# Tuning a minibinder against an SRPBCC family protein

The target is an SRPBCC family protein: MSDPQVLVERRVAATPERVWQVLTDPEGAAGALRGVSGIEVLTPGPFGVGTRWRETRTSAWRSGGFGRSGGAGRGGKGGRGTTEEVYVTAYDPPHRFVAEADAPGVHYVAQFTVVPDLDDTAVLRVALTATATGGTSRLLARLFGHLGAGTAAAVQQDVADLAAAAERGAGRPG

The starting minibinder is: DGFSIEPSYDEDGNKRAVLSLSDDESGEYFRLILEDGELYYDSNSKDAEDIYYILMNNYLDEMEELLQ

Predicted structure:
């Protein structure tokens, strides 16, 4: 397994079960993720291998997030938010799943892991790899390095938003 | 650090958006140019078509915004 281009870990003041519930509810995530303007689940049934959803990210979010120069298109005349289909390829409840997306010229793989921590809290870990669907030149590698840096900021924001959503539903200890 | 997106003007004063990507170690470069509604590139990379596709789908909107 190659090392991920982006690795974000965040302690979450919510139970592992609550964090897992938030992660495996794509429609609920639409209200939590500041960078996401819409999520449409495309597959029937419970979350698991083969679950697929369409995810749209806004240009306003993109202009303030991914390194000012990164990411998908923008809204308005100069661009639109980007839409990608995300699908689950591995599902190991209640602690891990893998989601993948095919964007033009790029394949993304994201592993989401929930680790129980002290005091009935959790650590949310997201590992993301972006692979060019093609060549191996140094220039292409540099491009992916640049995309990865901006992607890291977007992933950090998403993880923070998901953590906050989980924490809003959590009771206080004691 | 080998990546930029900037407006540029030709000798006739026409405005264009230029994305430049380069790697000093290999000497490879890619310039993506948006001018008068046309998108084209100049590159010495063997992966130019892949790079073009990726750049177009990730940065075209930002380049268009520079021309507004």
């Amino acid at each position: 397994m190659s090392d991920p281009q982006v690795l974000v870990e965040r302690r979450v003041a919510a139970t592992p079960e609550r964090v897992w519930q938030v992660l495996t509810d794509p429609e609920g995530a639409a209200g939590a993720l500041r960078g996401v303007s819409g999520i449409e689940v495309l597959t029937p049934g419970p979350f698991g291998v083969g679950t697929r959803w369409r995810e749209t990210r806004t240009s306003a979010w993109r202009s303030g997030g991914f390194g000012r120069s990164g990411g998908a298109g923008r809204g308005g005349k100069g661009g639109r938010g980007t839409t990608e289909e995300v699908y689950v390829t591995a599902y190991d409840p209640p602690h891990r799943f893998v989601a993948e997306a095919d964007a033009p010229g790029v394949h993304y793989v994201a592993q989401f892991t929930v680790v129980p921590d002290l005091d009935d809290t959790a650590v949310l870990r997201v590992a993301l790899t972006a692979t060019a669907t093609g060549g191996t030149s140094r220039l292409l590698a540099r491009l992916f390095g640049h995309l990865g840096a901006g992607t890291a900021a977007a992933v950090q924001q998403d993880v923070a938003d998901l953590a906050a959503a989980a924490e809003r539903g959590a009771g206080r200890p004691g | 650090d080998g990546f930029s997106i900037e407006p540029s003007y030709d000798e006739d004063g026409n405005k264009r958006a230029v994305l430049s990507l380069s790697d000093d170690e290999s000497g490879e470069y890619f310039r993506l140019i948006l001018e008068d509604g046309e998108l084209y590139y100049d590159s010495n990379s063997k992966d130019a078509e892949d790079i073009y596709y990726i750049l177009m789908n990730n940065y075209l909107d930002e380049m268009e915004e520079l021309l507004q």

All structures and binding outcomes here are computed, not measured.

## 1. What does E62L/E65F do?

Neither binder helix glutamate has a steady target contact.

Result: The candidate ranks about level with the start, which remains the template. Both new side chains reach target W61, but the pose shifts and binder D1 loses its backbone hydrogen bond to target R142, perhaps cancelling any gain.

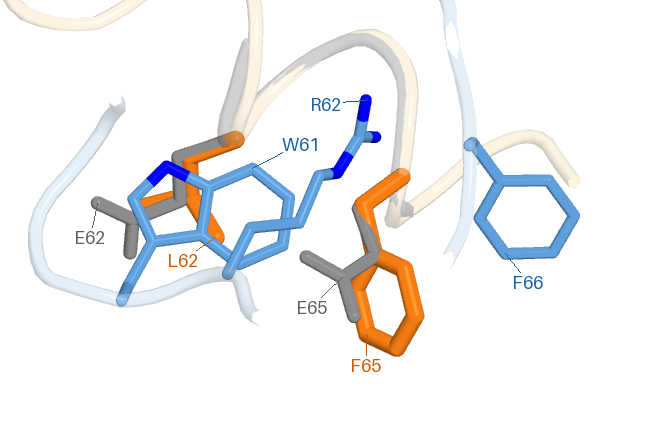
E62L/E65F near target W61, R62 and F66, with old side chains gray (overlaid on the new pose), new ones orange and target residues blue. Each close-up shows one of several predicted models, with close polar atoms joined by dashes; some don't hold up in repeat predictions, and the text doesn't count them.

## 2. How does D23Y/E25K fare?

Binder D23 forms salt bridges with target R138 and R142, and E25 pairs with the same R138.

Result: It ranks worse, with no reliable pose. Removing both acids and placing a lysine beside arginines probably spoils the charge match.

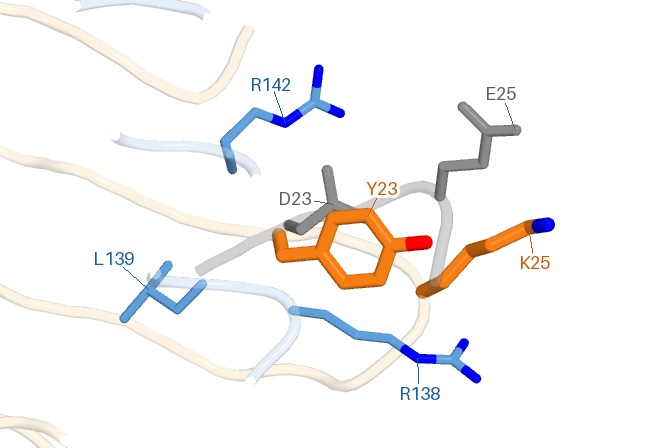
D23Y/E25K with target R138, L139 and R142.

## 3. What about Y52F/N57R?

On the binder helix, Y52 has no steady contact and N57 grazes target P104.

Result: This candidate ranks better and becomes the template. Binder R57 forms a salt bridge with target E84, despite the target's own R57 nearby. The pose shifts, and binder L39 gains a backbone hydrogen bond to target R62. F52 makes no steady contact, so the arginine is the likelier contributor, though it is not tested alone.

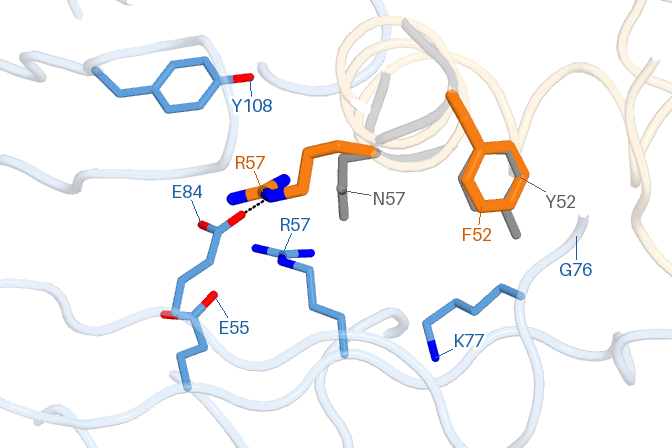
Y52F/N57R near target R57, E84 and Y108, with the old binder overlaid on the new pose.

## 4. Does M56T matter?

Binder M56 rests against target W61 and T82.

Result: The ranking hardly moves, and the template stays. The shorter threonine loses both contacts as the pose shifts, suggesting that methionine contributes little.

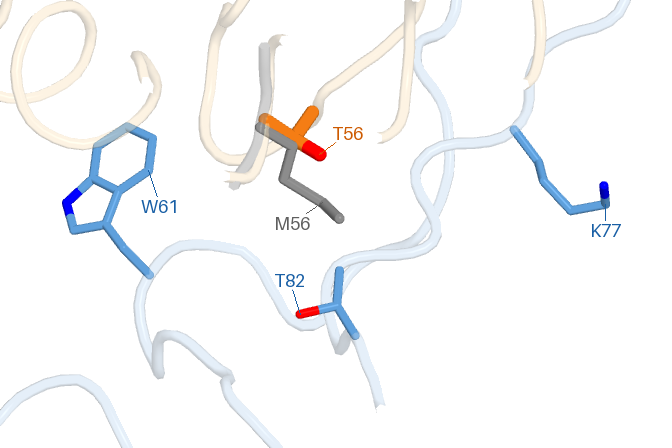
M56T with target W61, K77 and T82.

## 5. Where does Y40A/N44Q/M56K/Y59H land?

Binder Y40 touches target R74, N44 has no steady partner, and M56 meets target W61 and T82. Binder Y59 hydrogen-bonds to the target H146 backbone and lies against L147 and G150.

Result: It ties, roughly, and is set aside. Binder K56 hydrogen-bonds to the backbone of target G79 and G81, A40 meets target K77, and Q44 and H59 make only glancing contact. Gains and losses may balance in the shifted pose.

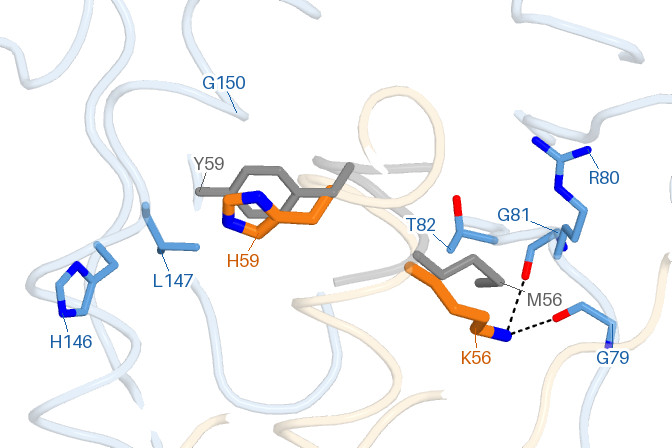
M56K/Y59H with target G79, G81, H146 and L147.

## 6. What comes of F30M/K46N?

Binder strand residue F30 brushes target L139, while K46, in a loop, has no steady contact in this template.

Result: Little changes in rank, so the template stands. Binder M30 is just as marginal and N46 finds no partner, although the pose moves.

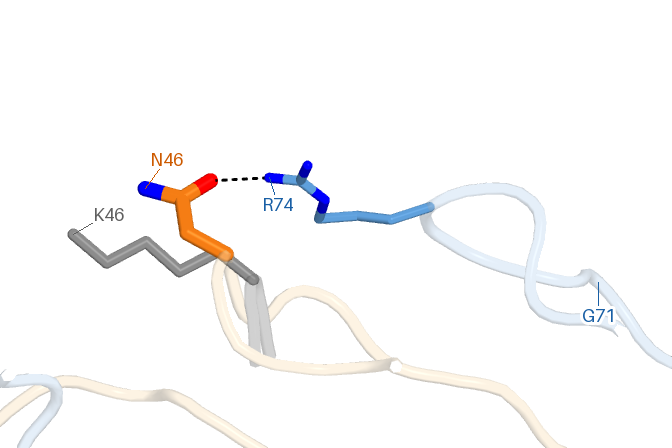
K46N with target G71 and R74.

## 7. How does L21F/R57Q compare?

Binder L21 nestles among target L139, R142 and L143, and binder R57 pairs with target E84.

Result: The candidate ranks worse and cannot be placed with confidence. Phenylalanine may crowd the target helix, and glutamine cannot form a salt bridge. Either could be responsible.

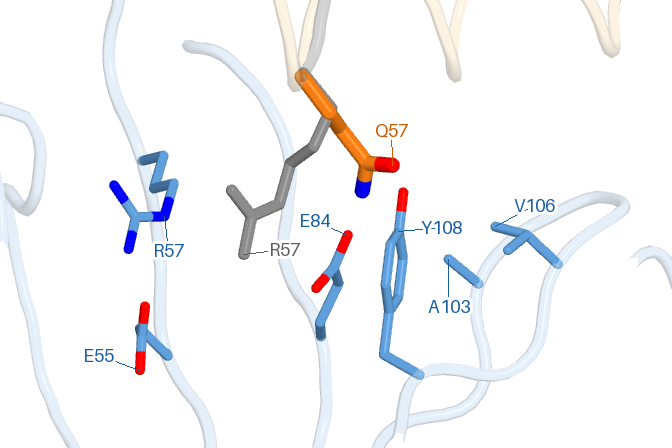
R57Q near target R57, E84 and Y108, with the variant overlaid on the earlier pose.

## 8. And L21V/Y59F?

Binder L21 contacts target L139, R142 and L143, while Y59 meets target H146, L147 and G150.

Result: This pair ranks worse. Of those partners, V21 keeps only L139 and F59 only G150, having no hydroxyl to bond with H146. Since an earlier candidate tolerated Y59H, the shortened residue 21 is the stronger suspect.

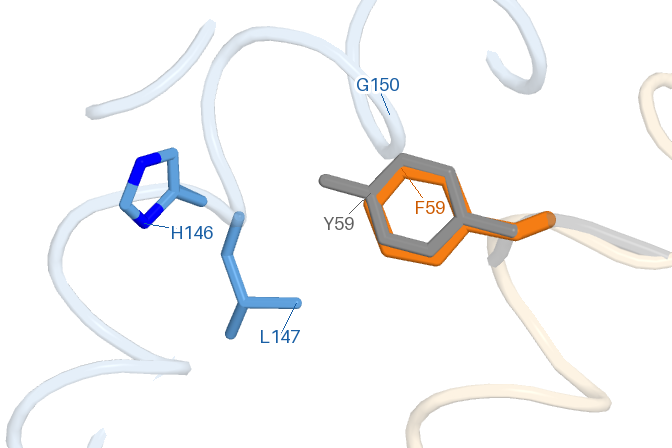
Y59F with target H146, L147 and G150.

## 9. What does N58H change?

Binder helix residue N58 hydrogen-bonds to target Y108 and T151 and touches L147.

Result: The swap ranks better and joins the template. Histidine keeps those interactions while also pressing against Y108 and T151. Its polar ring likely fills the site more fully.

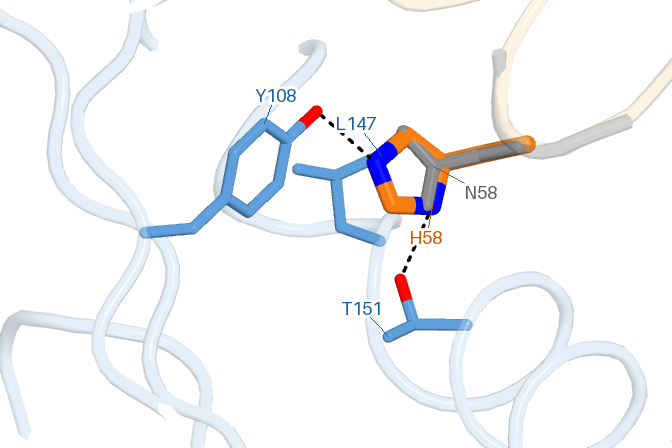
N58H with target Y108, L147 and T151.

## 10. How does E28Y/G37Y/S45N/I51L do?

Binder E28 and G37 hydrogen-bond to the backbone of target L139 and R62, respectively. Binder S45 skims target S137 and L139, and I51 sits against target L139, L140 and L143.

Result: It ranks far worse, and no dependable pose emerges. Losing the E28 bond or reshaping the hydrophobic fit at 51 could explain this, but no swap is isolated.

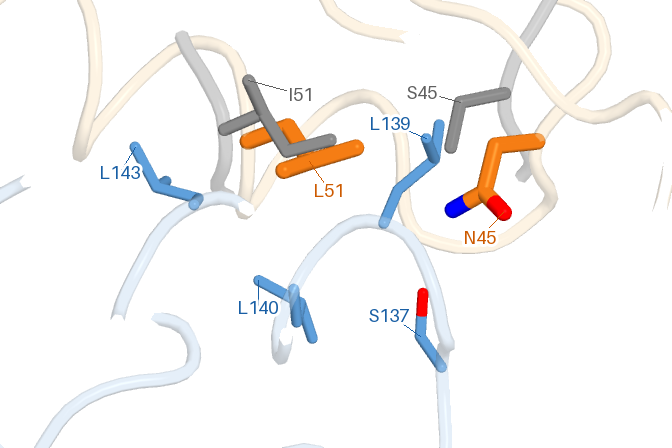
S45N/I51L with target S137, L139, L140 and L143.

## 11. What follows from Y40F/S45D/D47Y/Y53F?

Binder Y40 touches target G64 and R74, S45 skims target S137 and L139, and D47 hydrogen-bonds to target T136 and S137. Binder Y53 bonds to target E84 and contacts T82, A103 and P104.

Result: The ranking is worse. Binder F40 meets target F66 and D45 bonds to target S137, but Y47 and F53 lose their predecessors' hydrogen bonds. Nonpolar contact seems a poor substitute at these polar sites.

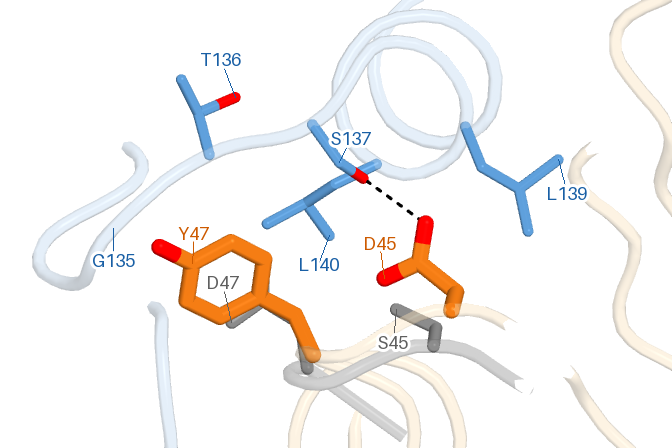
S45D/D47Y with target G135, T136, S137, L139 and L140.

## 12. Where does D1M/Y41I/D42E/N44G rank?

Binder D1 makes a backbone hydrogen bond with target R142. Binder Y41 pairs backbones with target G75 and touches G76, while D42 and N44 graze the same glycine-rich loop.

Result: Far worse, with no trustworthy pose. Losing the ring at 41 or adding glycine's flexibility might unsettle the loop pairing, but the cause is unresolved.

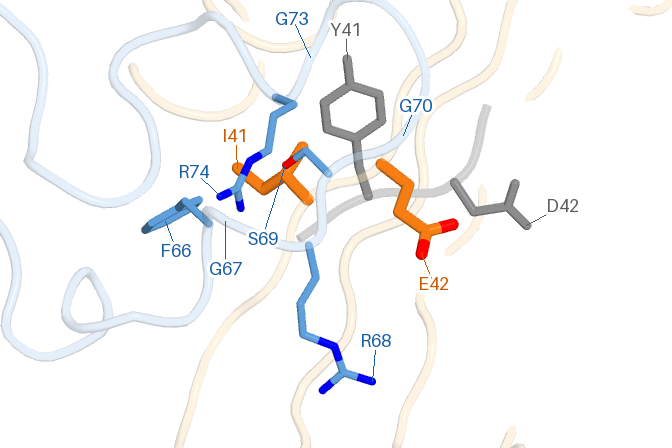
Y41I/D42E beside target F66, G67, R68 and R74.

## 13. What does F30I/G37E/M56T/L60G bring?

Binder F30 brushes target L139, and G37 pairs backbones with target R62. Binder M56 and L60 both touch target W61, with M56 also reaching T82.

Result: The candidate ranks better, and all four swaps carry forward. Binder I30 settles against target L139, and E37 keeps its backbone bond while adding a salt bridge to target R80. Binder T56 and now L34 contact target W61, which G60 hardly reaches. Smaller helix residues may give the tryptophan room, though the credit cannot be divided here.

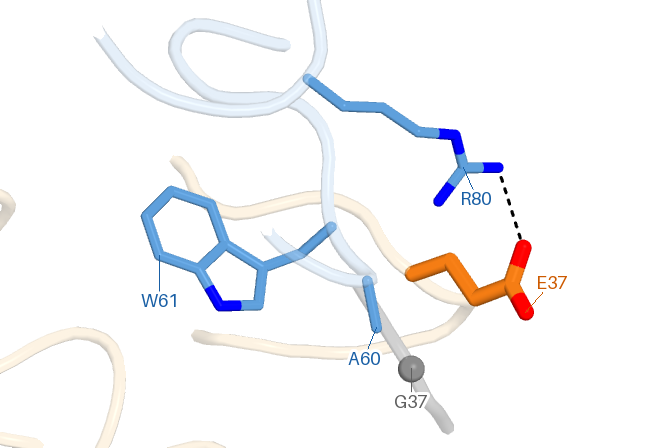
G37E with target A60, W61 and R80.

## 14. Does S22Y/D42E make a difference?

Binder S22 hydrogen-bonds through its backbone to target R142, and D42 has no steady contact.

Result: The rank is essentially unchanged, as is the template. Binder Y22 keeps the bond, which needs no particular side chain, and E42 only grazes target F66.

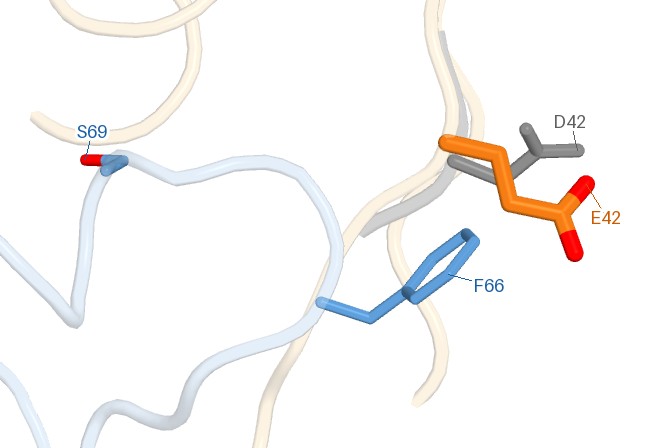
D42E with target F66 and S69.

## 15. How about R16D/E64W?

Binder strand residue R16 has no steady partner, and E64, on the helix, touches target W61.

Result: It ranks better, giving a new template. Binder W64 covers target A60 and W61, while binder E38 gains a salt bridge to target R62 and D61 a hydrogen bond to target W61. The broad aromatic contact plausibly helps, although D16, still without a partner, could act indirectly.

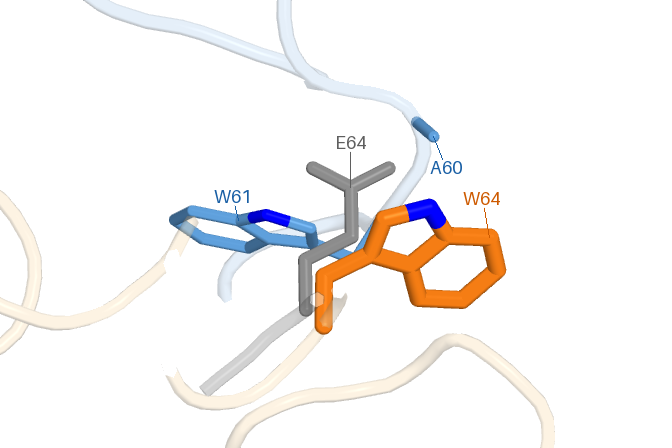
E64W with target A60 and W61.

## 16. What happens with D23Q?

Binder D23 lies against target R138, L139 and R142, forming salt bridges with the arginines.

Result: The candidate ranks about the same and is not kept. Glutamine touches the same residues without the salt bridges, so this charge appears dispensable, at least while binder E25 remains.

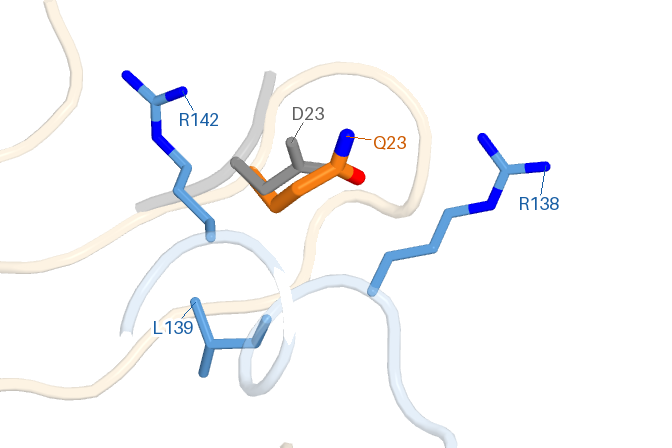
D23Q with target R138, L139 and R142.

## 17. What is the effect of G60L?

Binder G60 only skims target W61, and this swap restores the original leucine.

Result: It ranks worse. Leucine meets target S59, but binder E37 and E38 lose their salt bridges and L39 its backbone bond to target R62. The added bulk probably displaces the target loop.

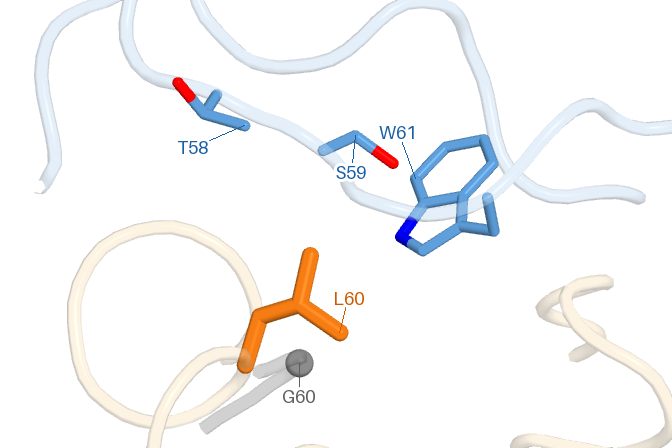
G60L with target T58, S59 and W61.

## What this target wants

Candidate 15 is the best overall, ranking far better than the start with a confidently predicted interface. It carries R16D/F30I/G37E/Y52F/M56T/N57R/N58H/L60G/E64W: DGFSIEPSYDEDGNKDAVLSLSDDESGEYIRLILEDEELYYDSNSKDAEDIFYILTRHYGDEMWELLQ

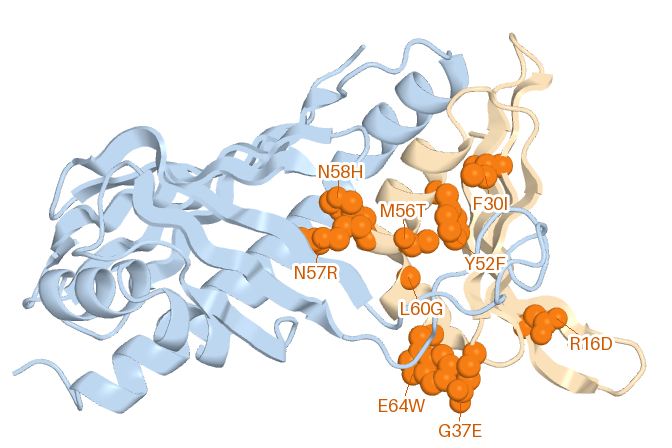
The final complex, with the target pale blue, the binder pale orange and changed side chains as orange spheres.

The predictions favor aliphatic binder residues L21, I30, I51 and I54 against the target's hydrophobic patch of L139, L140, L143 and F144. Around it they favor polar partners: D47 for target T136 and S137, Y53 and R57 for target E84, H58 for target Y108, and some negative charge at 23 or 25 for target R138.

Along the target's W61 loop, the preferred design uses backbone pairing through binder residues 37, 39 and 41, acids at 37 and 38, tryptophan at 64 and glycine at 60.

Single swaps support only H58 and G60 directly, and the rest is inferred from contacts and grouped swaps. The predictions argue against bulk at 60 and, less firmly, against resizing L21, removing both acids at 23 and 25, or giving up the hydrogen bonds at 47 and 53.